Antibody Fv substitutions against a Rhodococcus glyoxalase

The binder covers a helical stretch of the target and the neighbouring face of its strands, a surface with many aromatic and aliphatic side chains and several charged ones. The target is a glyoxalase from the Rhodococcus erythropolis group, and the binder is an antibody Fv. All structures and binding outcomes here are computed, not measured.

Target: MAFDISALNPKQQEVVAFWQGYNVPGEWRLGATDERGATEVFMKGDGFEWSILIEPNGEMATQERRDGGEWETGIEI

Starting design: VH: EVQLVESGGGLVQPDGSLRLSCAVSGYTFATFIRDNWIRQAPGKGLEWVASVVLTGSAYYNPSVKGRITISRDDSKNTFYLQMNSLRAEDTAVYYCARTLVGSDGTLEDVWGQGTLVTVSS VL: DIQLTQSPSSLSASVGDRVTITCRASQSLSILASDILNWYQQKPGKAPKLLIYAASTLQSGVPSRFSGSGSGTDFTLTISSLQPEDFATYYCQQDDFYSQTFGQGTKVEIK

Structure prediction before any mutation:
Amino acid sequence: MAFDISALNPKQQEVVAFWQGYNVPGEWRLGATDERGATEVFMKGDGFEWSILIEPNGEMATQERRDGGEWETGIEI
Amino acid sequence: EVQLVESGGGLVQPDGSLRLSCAVSGYTFATFIRDNWIRQAPGKGLEWVASVVLTGSAYYNPSVKGRITISRDDSKNTFYLQMNSLRAEDTAVYYCARTLVGSDGTLEDVWGQGTLVTVSS
Amino acid sequence: DIQLTQSPSSLSASVGDRVTITCRASQSLSILASDILNWYQQKPGKAPKLLIYAASTLQSGVPSRFSGSGSGTDFTLTISSLQPEDFATYYCQQDDFYSQTFGQGTKVEIK
Repeated sequence: MAFDISALNPKQQEVVAFWQGYNVPGEWRLGATDERGATEVFMKGDGFEWSILIEPNGEMATQERRDGGEWETGIEI
Repeated sequence: EVQLVESGGGLVQPDGSLRLSCAVSGYTFATFIRDNWIRQAPGKGLEWVASVVLTGSAYYNPSVKGRITISRDDSKNTFYLQMNSLRAEDTAVYYCARTLVGSDGTLEDVWGQGTLVTVSS
Repeated sequence: DIQLTQSPSSLSASVGDRVTITCRASQSLSILASDILNWYQQKPGKAPKLLIYAASTLQSGVPSRFSGSGSGTDFTLTISSLQPEDFATYYCQQDDFYSQTFGQGTKVEIK
């Protein structure tokens, strides 16, 4: 399950690179890109999953859940 | 390996302008680079001023937004801080710093030695 | 706006002492399973030096007597056996990619 960043624009790629650098372990996967160009990226590890919605300008918001559970609001920046 | 050197500090009149430069030399392999200006008023703590990433997105401390602009010139391997409408509260040592994330995922920080900006009363 | 409050503002300690400095954030610093809280050391007349990032990860080349702990809003820097070269001011710092905030600093004086 290789993480393919080709759908991310350069600003979105920078956001991912930063968070990968803070030793965020886990499997990353690409989600959908909406009509605004915002792209969802997922990170999974230790029975938890994070959803990272990254706007075209590089702003992000997160949600988290236990695997198979309900999404809970994380950080909006 | 990577080295940063600030220049452009000095004495300036209130409401004046000044441009600081940070020359970057040397090389390290990195997947992420962010250039930063951090200042420290005499006898006080550290205050983040501004950052710019390789794609050109810039971020500012609200206390300086509207008066200060960070920019990059990749052809000169240099980044800048343009300061306008300077006030006594802007008197500080200004450090430039680079945040790097290596290919192994480790975060690194490289700082210059600082340049003093004095806004005369 | 995130605020970081360090305690104490200053302390005096002897060589060999265990020193503990705290940093409290006005809101949680947990993002994507990481606590985005860093620790810096600054000696007089010098630029700050990164000691610890992501709350507990020791930067390369930093002595093992330094350690970081805590999560969410409450964080601690510990020096297990204070050395003469540890005389400095220590800052906690929040860094979420978009903004950075420093604590007010803790000055550590020997003796």

Numbering runs sequentially along each chain, and binder residues are marked heavy or light. At the start, heavy CDR-H2 meets target P10, K11 and E14, while the other heavy loops continue along the helix to target Y22. Light CDR-L1 lies around target W19 and W50, and light CDR-L3 spans from target F18 to M60. Each trial is made from and compared with the parent, the best design so far.

Trial 1. N to L at light position 38 leaves the ranking about where it was, and the parent stands. Light N38, in CDR-L1, forms a hydrogen bond with target Y22. Leucine is similar in size but has no polar group, and it only grazes that tyrosine. The bond therefore seems to contribute little.

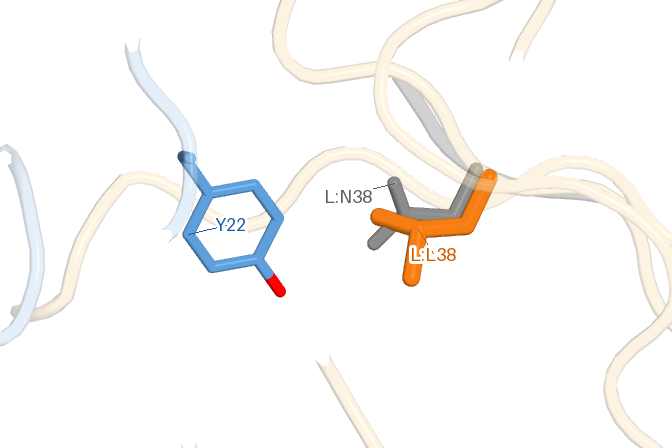
N (gray) to L (orange) at light position 38, with target Y22 in blue. Here and below, any dashes link polar atoms that lie close in one sampled model; the discussion ignores those that don't recur across predictions.

Trial 2. With A to I at light position 54, predicted affinity is essentially unchanged, and the substitution is not kept. The CDR-L2 alanine hardly reaches target Y22, whereas isoleucine rests against it. Light S30 and the backbone of light I31 gain hydrogen bonds to target E64, but light N38 loses its bond to target Y22 and light D96 leaves target I77. The gains and losses may cancel.

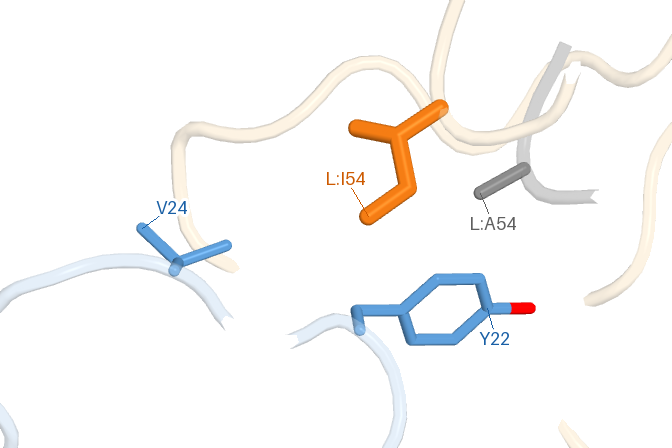
A to I at light position 54, with target Y22 and V24.

Trial 3. T to N at heavy position 55 comes out behind in the prediction, so threonine stays. In CDR-H2, it lies against target P10, K11 and E14 and bonds to E14 through both backbone and side chain. Asparagine preserves those hydrogen bonds but fits closely only against P10, and heavy L54 loses its backbone bond to E14. Light F97 gains contact with that glutamate, apparently too little to replace the fit of the branched threonine.

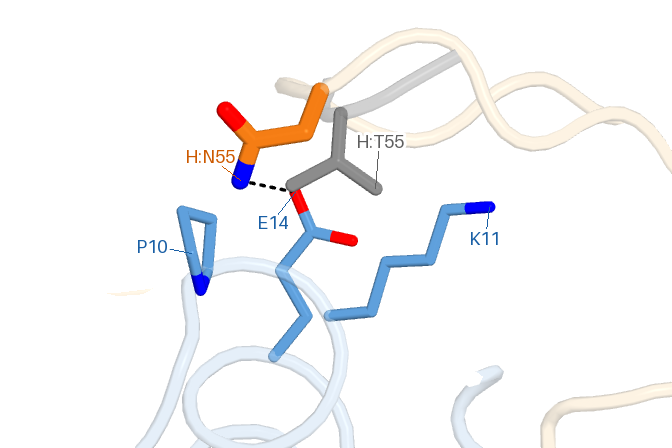
T to N at heavy position 55, with target P10, K11 and E14.

Trial 4. F to H at heavy position 32 ranks lower and is dropped. The CDR-H1 phenylalanine sits against target A17 and F18, a nonpolar patch on the helix. Histidine cannot be placed reliably, so its contacts are unknown. A smaller, more polar ring may suit this patch less well, but that explanation is tentative.

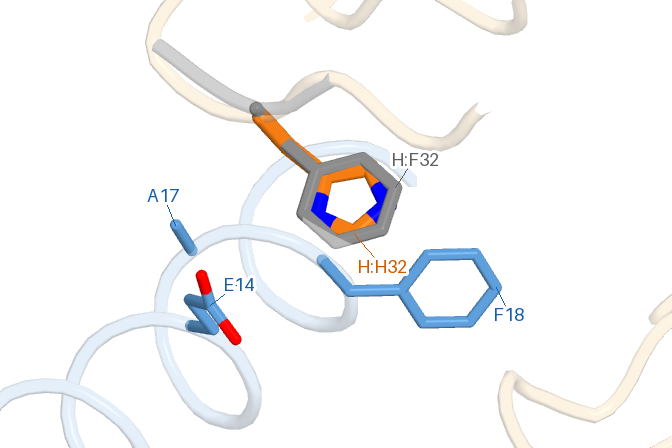
F to H at heavy position 32, with target E14, A17 and F18.

Trial 5. D to E at light position 95 comes out level with the parent in the prediction and is set aside. The longer CDR-L3 side chain trades contact with target F18 for contact and a hydrogen bond with target Y22. Light F97 also reaches target E14, while light D96 and Y98 lose target I77 and E59, respectively. The contacts move without evident net benefit.

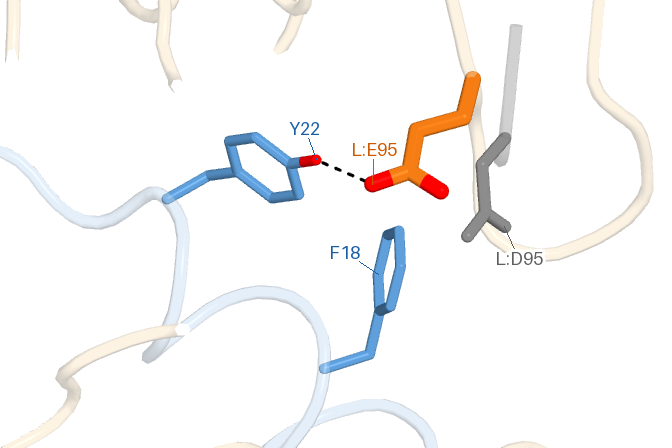
D to E at light position 95, with target F18 and Y22.

Trial 6. The modelled interface deteriorates with F to T at light position 97, and the parent is retained. The CDR-L3 ring covers target V15 and F18, but threonine reaches only F18. Next door, light Y98 loses contact with target E59 and M60, including its hydrogen bond to the M60 backbone. Phenylalanine probably both buries nonpolar surface and helps position its neighbour.

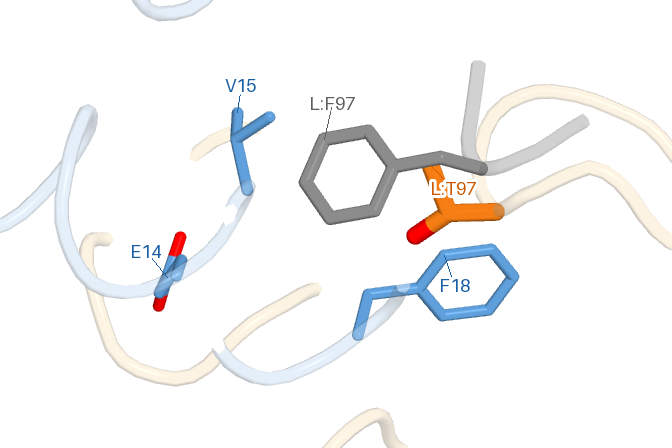
F to T at light position 97, with target E14, V15 and F18.

Trial 7. T to W at heavy position 31 makes no clear difference to predicted affinity and is not carried forward. The CDR-H1 threonine just brushes target A17. Tryptophan reaches target M1, and elsewhere light A33 meets target F48. Chain ends are often mobile, which may explain why a large ring against the first residue earns little.

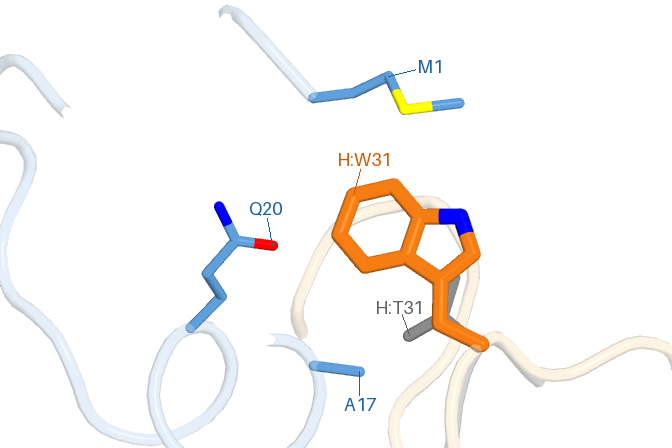
T to W at heavy position 31, with target M1, A17 and Q20.

Trial 8. V to S at heavy position 53 is predicted to stabilize the complex, and this design becomes the parent. Valine in CDR-H2 presents a nonpolar surface to target E14, whereas serine donates a hydrogen bond to it. Heavy T55 exchanges packing against target K11 for a hydrogen bond, and the light D95 backbone bonds to target Y22. A small hydroxyl plausibly suits the carboxylate, which needs polar partners when the binder displaces its water.

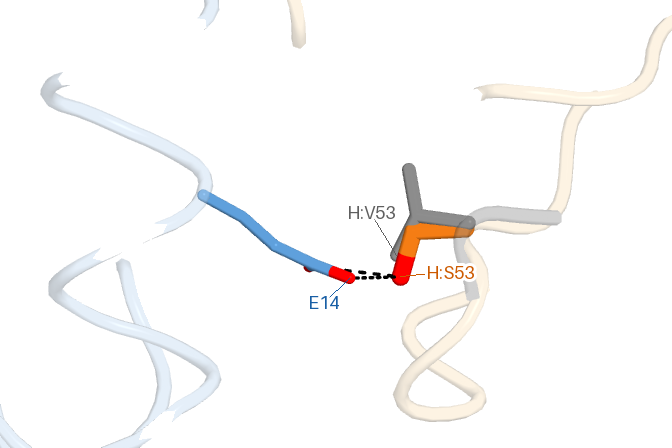
V to S at heavy position 53, with target E14.

Trial 9. I to G at light position 36 ranks higher and joins heavy S53 in the parent. Isoleucine leans on target W19 and Y22, which glycine scarcely touches, so the local contacts do not explain the gain. Elsewhere in CDR-L1, light I31 moves from target W19 and I75 to F48 and W50, and light S30 meets target G74. The light D95 backbone bond to target Y22 is lost. Glycine's flexibility may let the loop settle better against the strands.

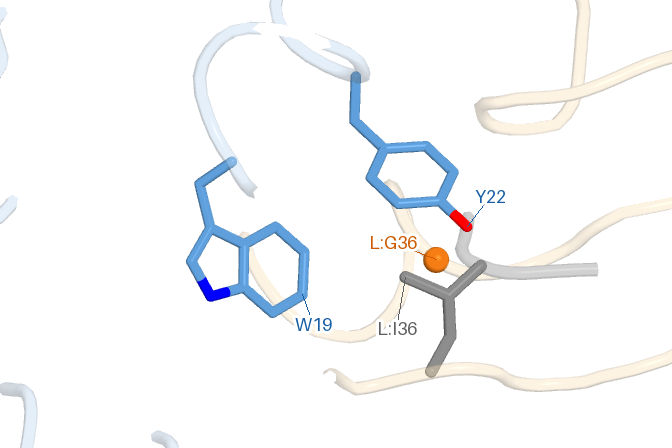
I to G at light position 36, with target W19 and Y22.

Trial 10. With S to Y at heavy position 53, predicted affinity is lower, and serine remains. Tyrosine lies against target E14 without bonding to it. Heavy T55 also loses its hydrogen bonds to target K11, and light L32 its backbone bond to target E64. Since both valine and tyrosine trail serine, the position seems to favor a hydroxyl held close to the backbone.

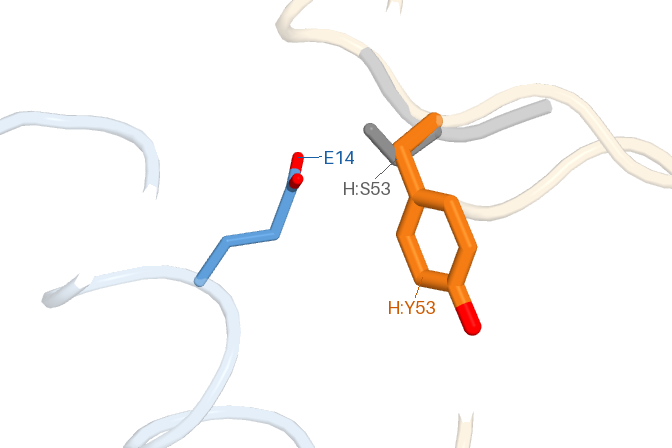
S to Y at heavy position 53, with target E14.

Trial 11. D to W at light position 96 comes out far behind in the prediction and is discarded. In this parent the CDR-L3 aspartate contacts target W19, and tryptophan adds target I75. Light I31 shifts from target F48 back to W19, with light A33 taking up F48. Light S30 loses target G74, and heavy L107 loses target Y22. The bulky ring may disrupt the surrounding loops at a cost well beyond the value of its added contact.

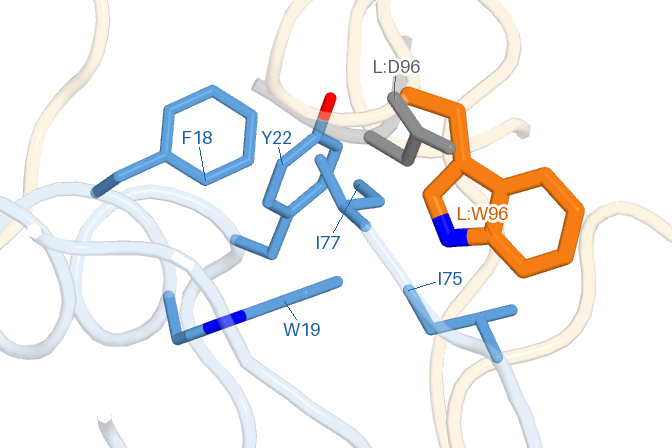
D to W at light position 96, with target F18, W19, Y22, I75 and I77.

Trial 12. F to L at heavy position 32 is predicted to destabilize the complex, so the parent is unchanged. Both side chains touch target E14, A17 and F18, and heavy R34 even gains contact with F18. The contacts thus leave the decline unexplained. Taken with the histidine trial, it suggests a preference for a broad, nonpolar aromatic ring.

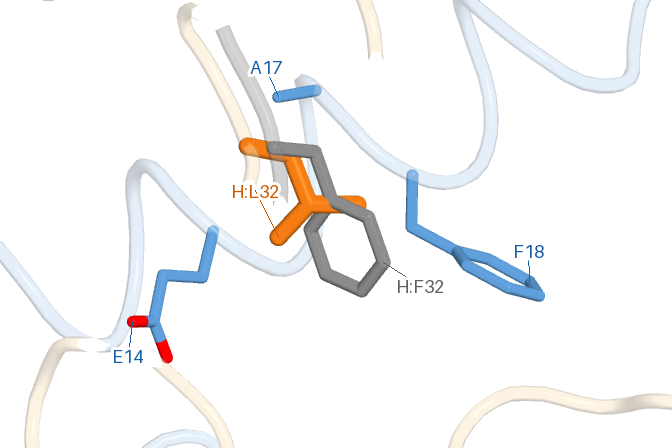
F to L at heavy position 32, with target E14, A17 and F18.

Trial 13. The modelled interface improves with D to L at light position 35, and the substitution enters the parent. The CDR-L1 aspartate makes only glancing contact with target W19 and Y22, while leucine nestles among target W19, Y22, V24 and W50. Heavy T106 gains a hydrogen bond to target N23, although light A54 and D96 lose their close contacts with target Y22 and W19, respectively. Replacing a charge with a side chain that fills this hydrophobic pocket is the likely benefit.

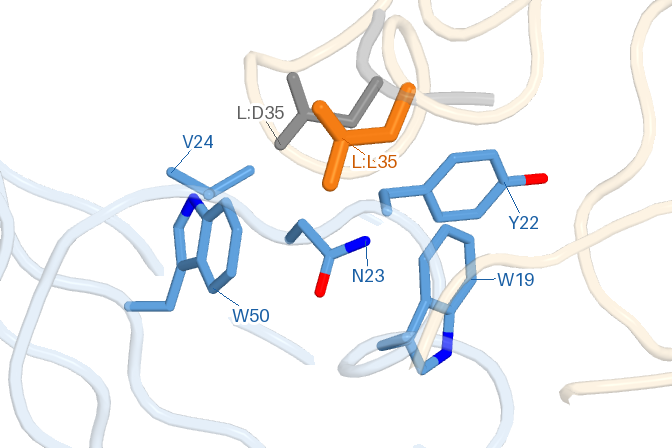
D to L at light position 35, with target W19, Y22, N23, V24 and W50.

Trial 14. D to N at light position 96 ranks alongside the parent and is not adopted. Both residues merely skirt target F18, W19, M60 and I77, and light Y98 loses contact with target G58. The charge appears dispensable here, and the contrast with tryptophan points to size as the constraint.

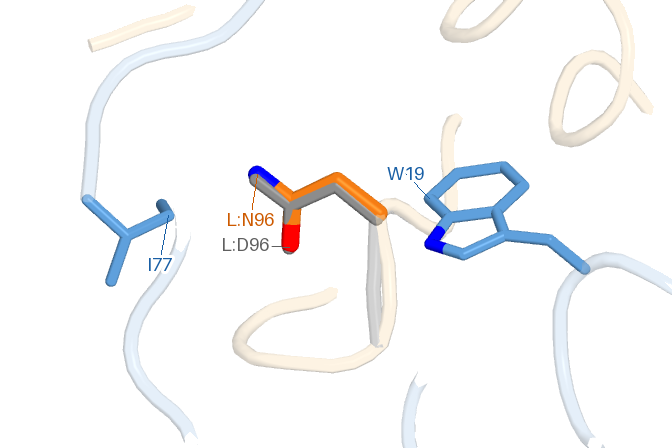
D to N at light position 96, with target W19 and I77.

Trial 15. L to M at light position 35 holds predicted affinity about steady, and leucine stays. Methionine retains target Y22, V24 and W50 but gives up W19. Meanwhile light A54 regains target Y22 and light D96 regains target W19, perhaps in compensation. The pocket seems to accept either medium-sized nonpolar side chain.

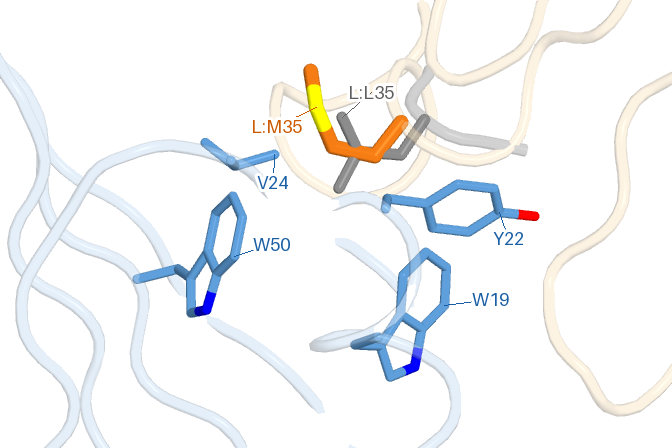
L to M at light position 35, with target W19, Y22, V24 and W50.

The best design overall comes from trial 13. It carries V to S at heavy position 53, I to G at light position 36 and D to L at light position 35. It ranks far higher than the start, and its interface is predicted with confidence.

Final design: VH: EVQLVESGGGLVQPDGSLRLSCAVSGYTFATFIRDNWIRQAPGKGLEWVASVSLTGSAYYNPSVKGRITISRDDSKNTFYLQMNSLRAEDTAVYYCARTLVGSDGTLEDVWGQGTLVTVSS VL: DIQLTQSPSSLSASVGDRVTITCRASQSLSILASLGLNWYQQKPGKAPKLLIYAASTLQSGVPSRFSGSGSGTDFTLTISSLQPEDFATYYCQQDDFYSQTFGQGTKVEIK

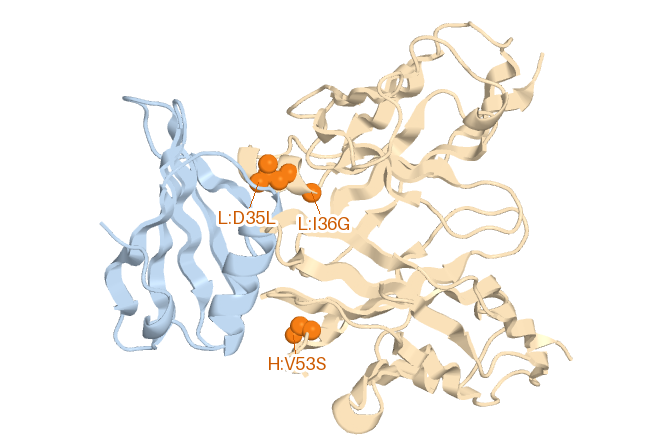
The whole final complex, with the target pale blue, the binder pale orange and the side chains that differ from the start as orange spheres.

Around target K11 and E14, the predictions favor small hydroxyl side chains: serine at heavy 53 and threonine at heavy 55. Around target F18, they favor phenylalanine at both heavy 32 and light 97, with light Y98 alongside reaching the backbone of target G58 and M60. The pocket of target W19, Y22, V24 and W50 suits leucine or methionine at light 35. Both were tried only beside glycine at light 36, which is itself preferred to isoleucine.

The predictions argue most strongly against tryptophan at light 96, where the smaller aspartate and asparagine do about equally well. They also disfavor valine or tyrosine at heavy 53, asparagine at heavy 55, aspartate at light 35, and the smaller replacements tried for the two phenylalanines. Extra contact with target Y22 from light 54 or 95, or with target M1 from heavy 31, brings no clear gain. In the models, this target rewards side chains that match each patch in polarity and size while leaving the neighbouring loops room to settle.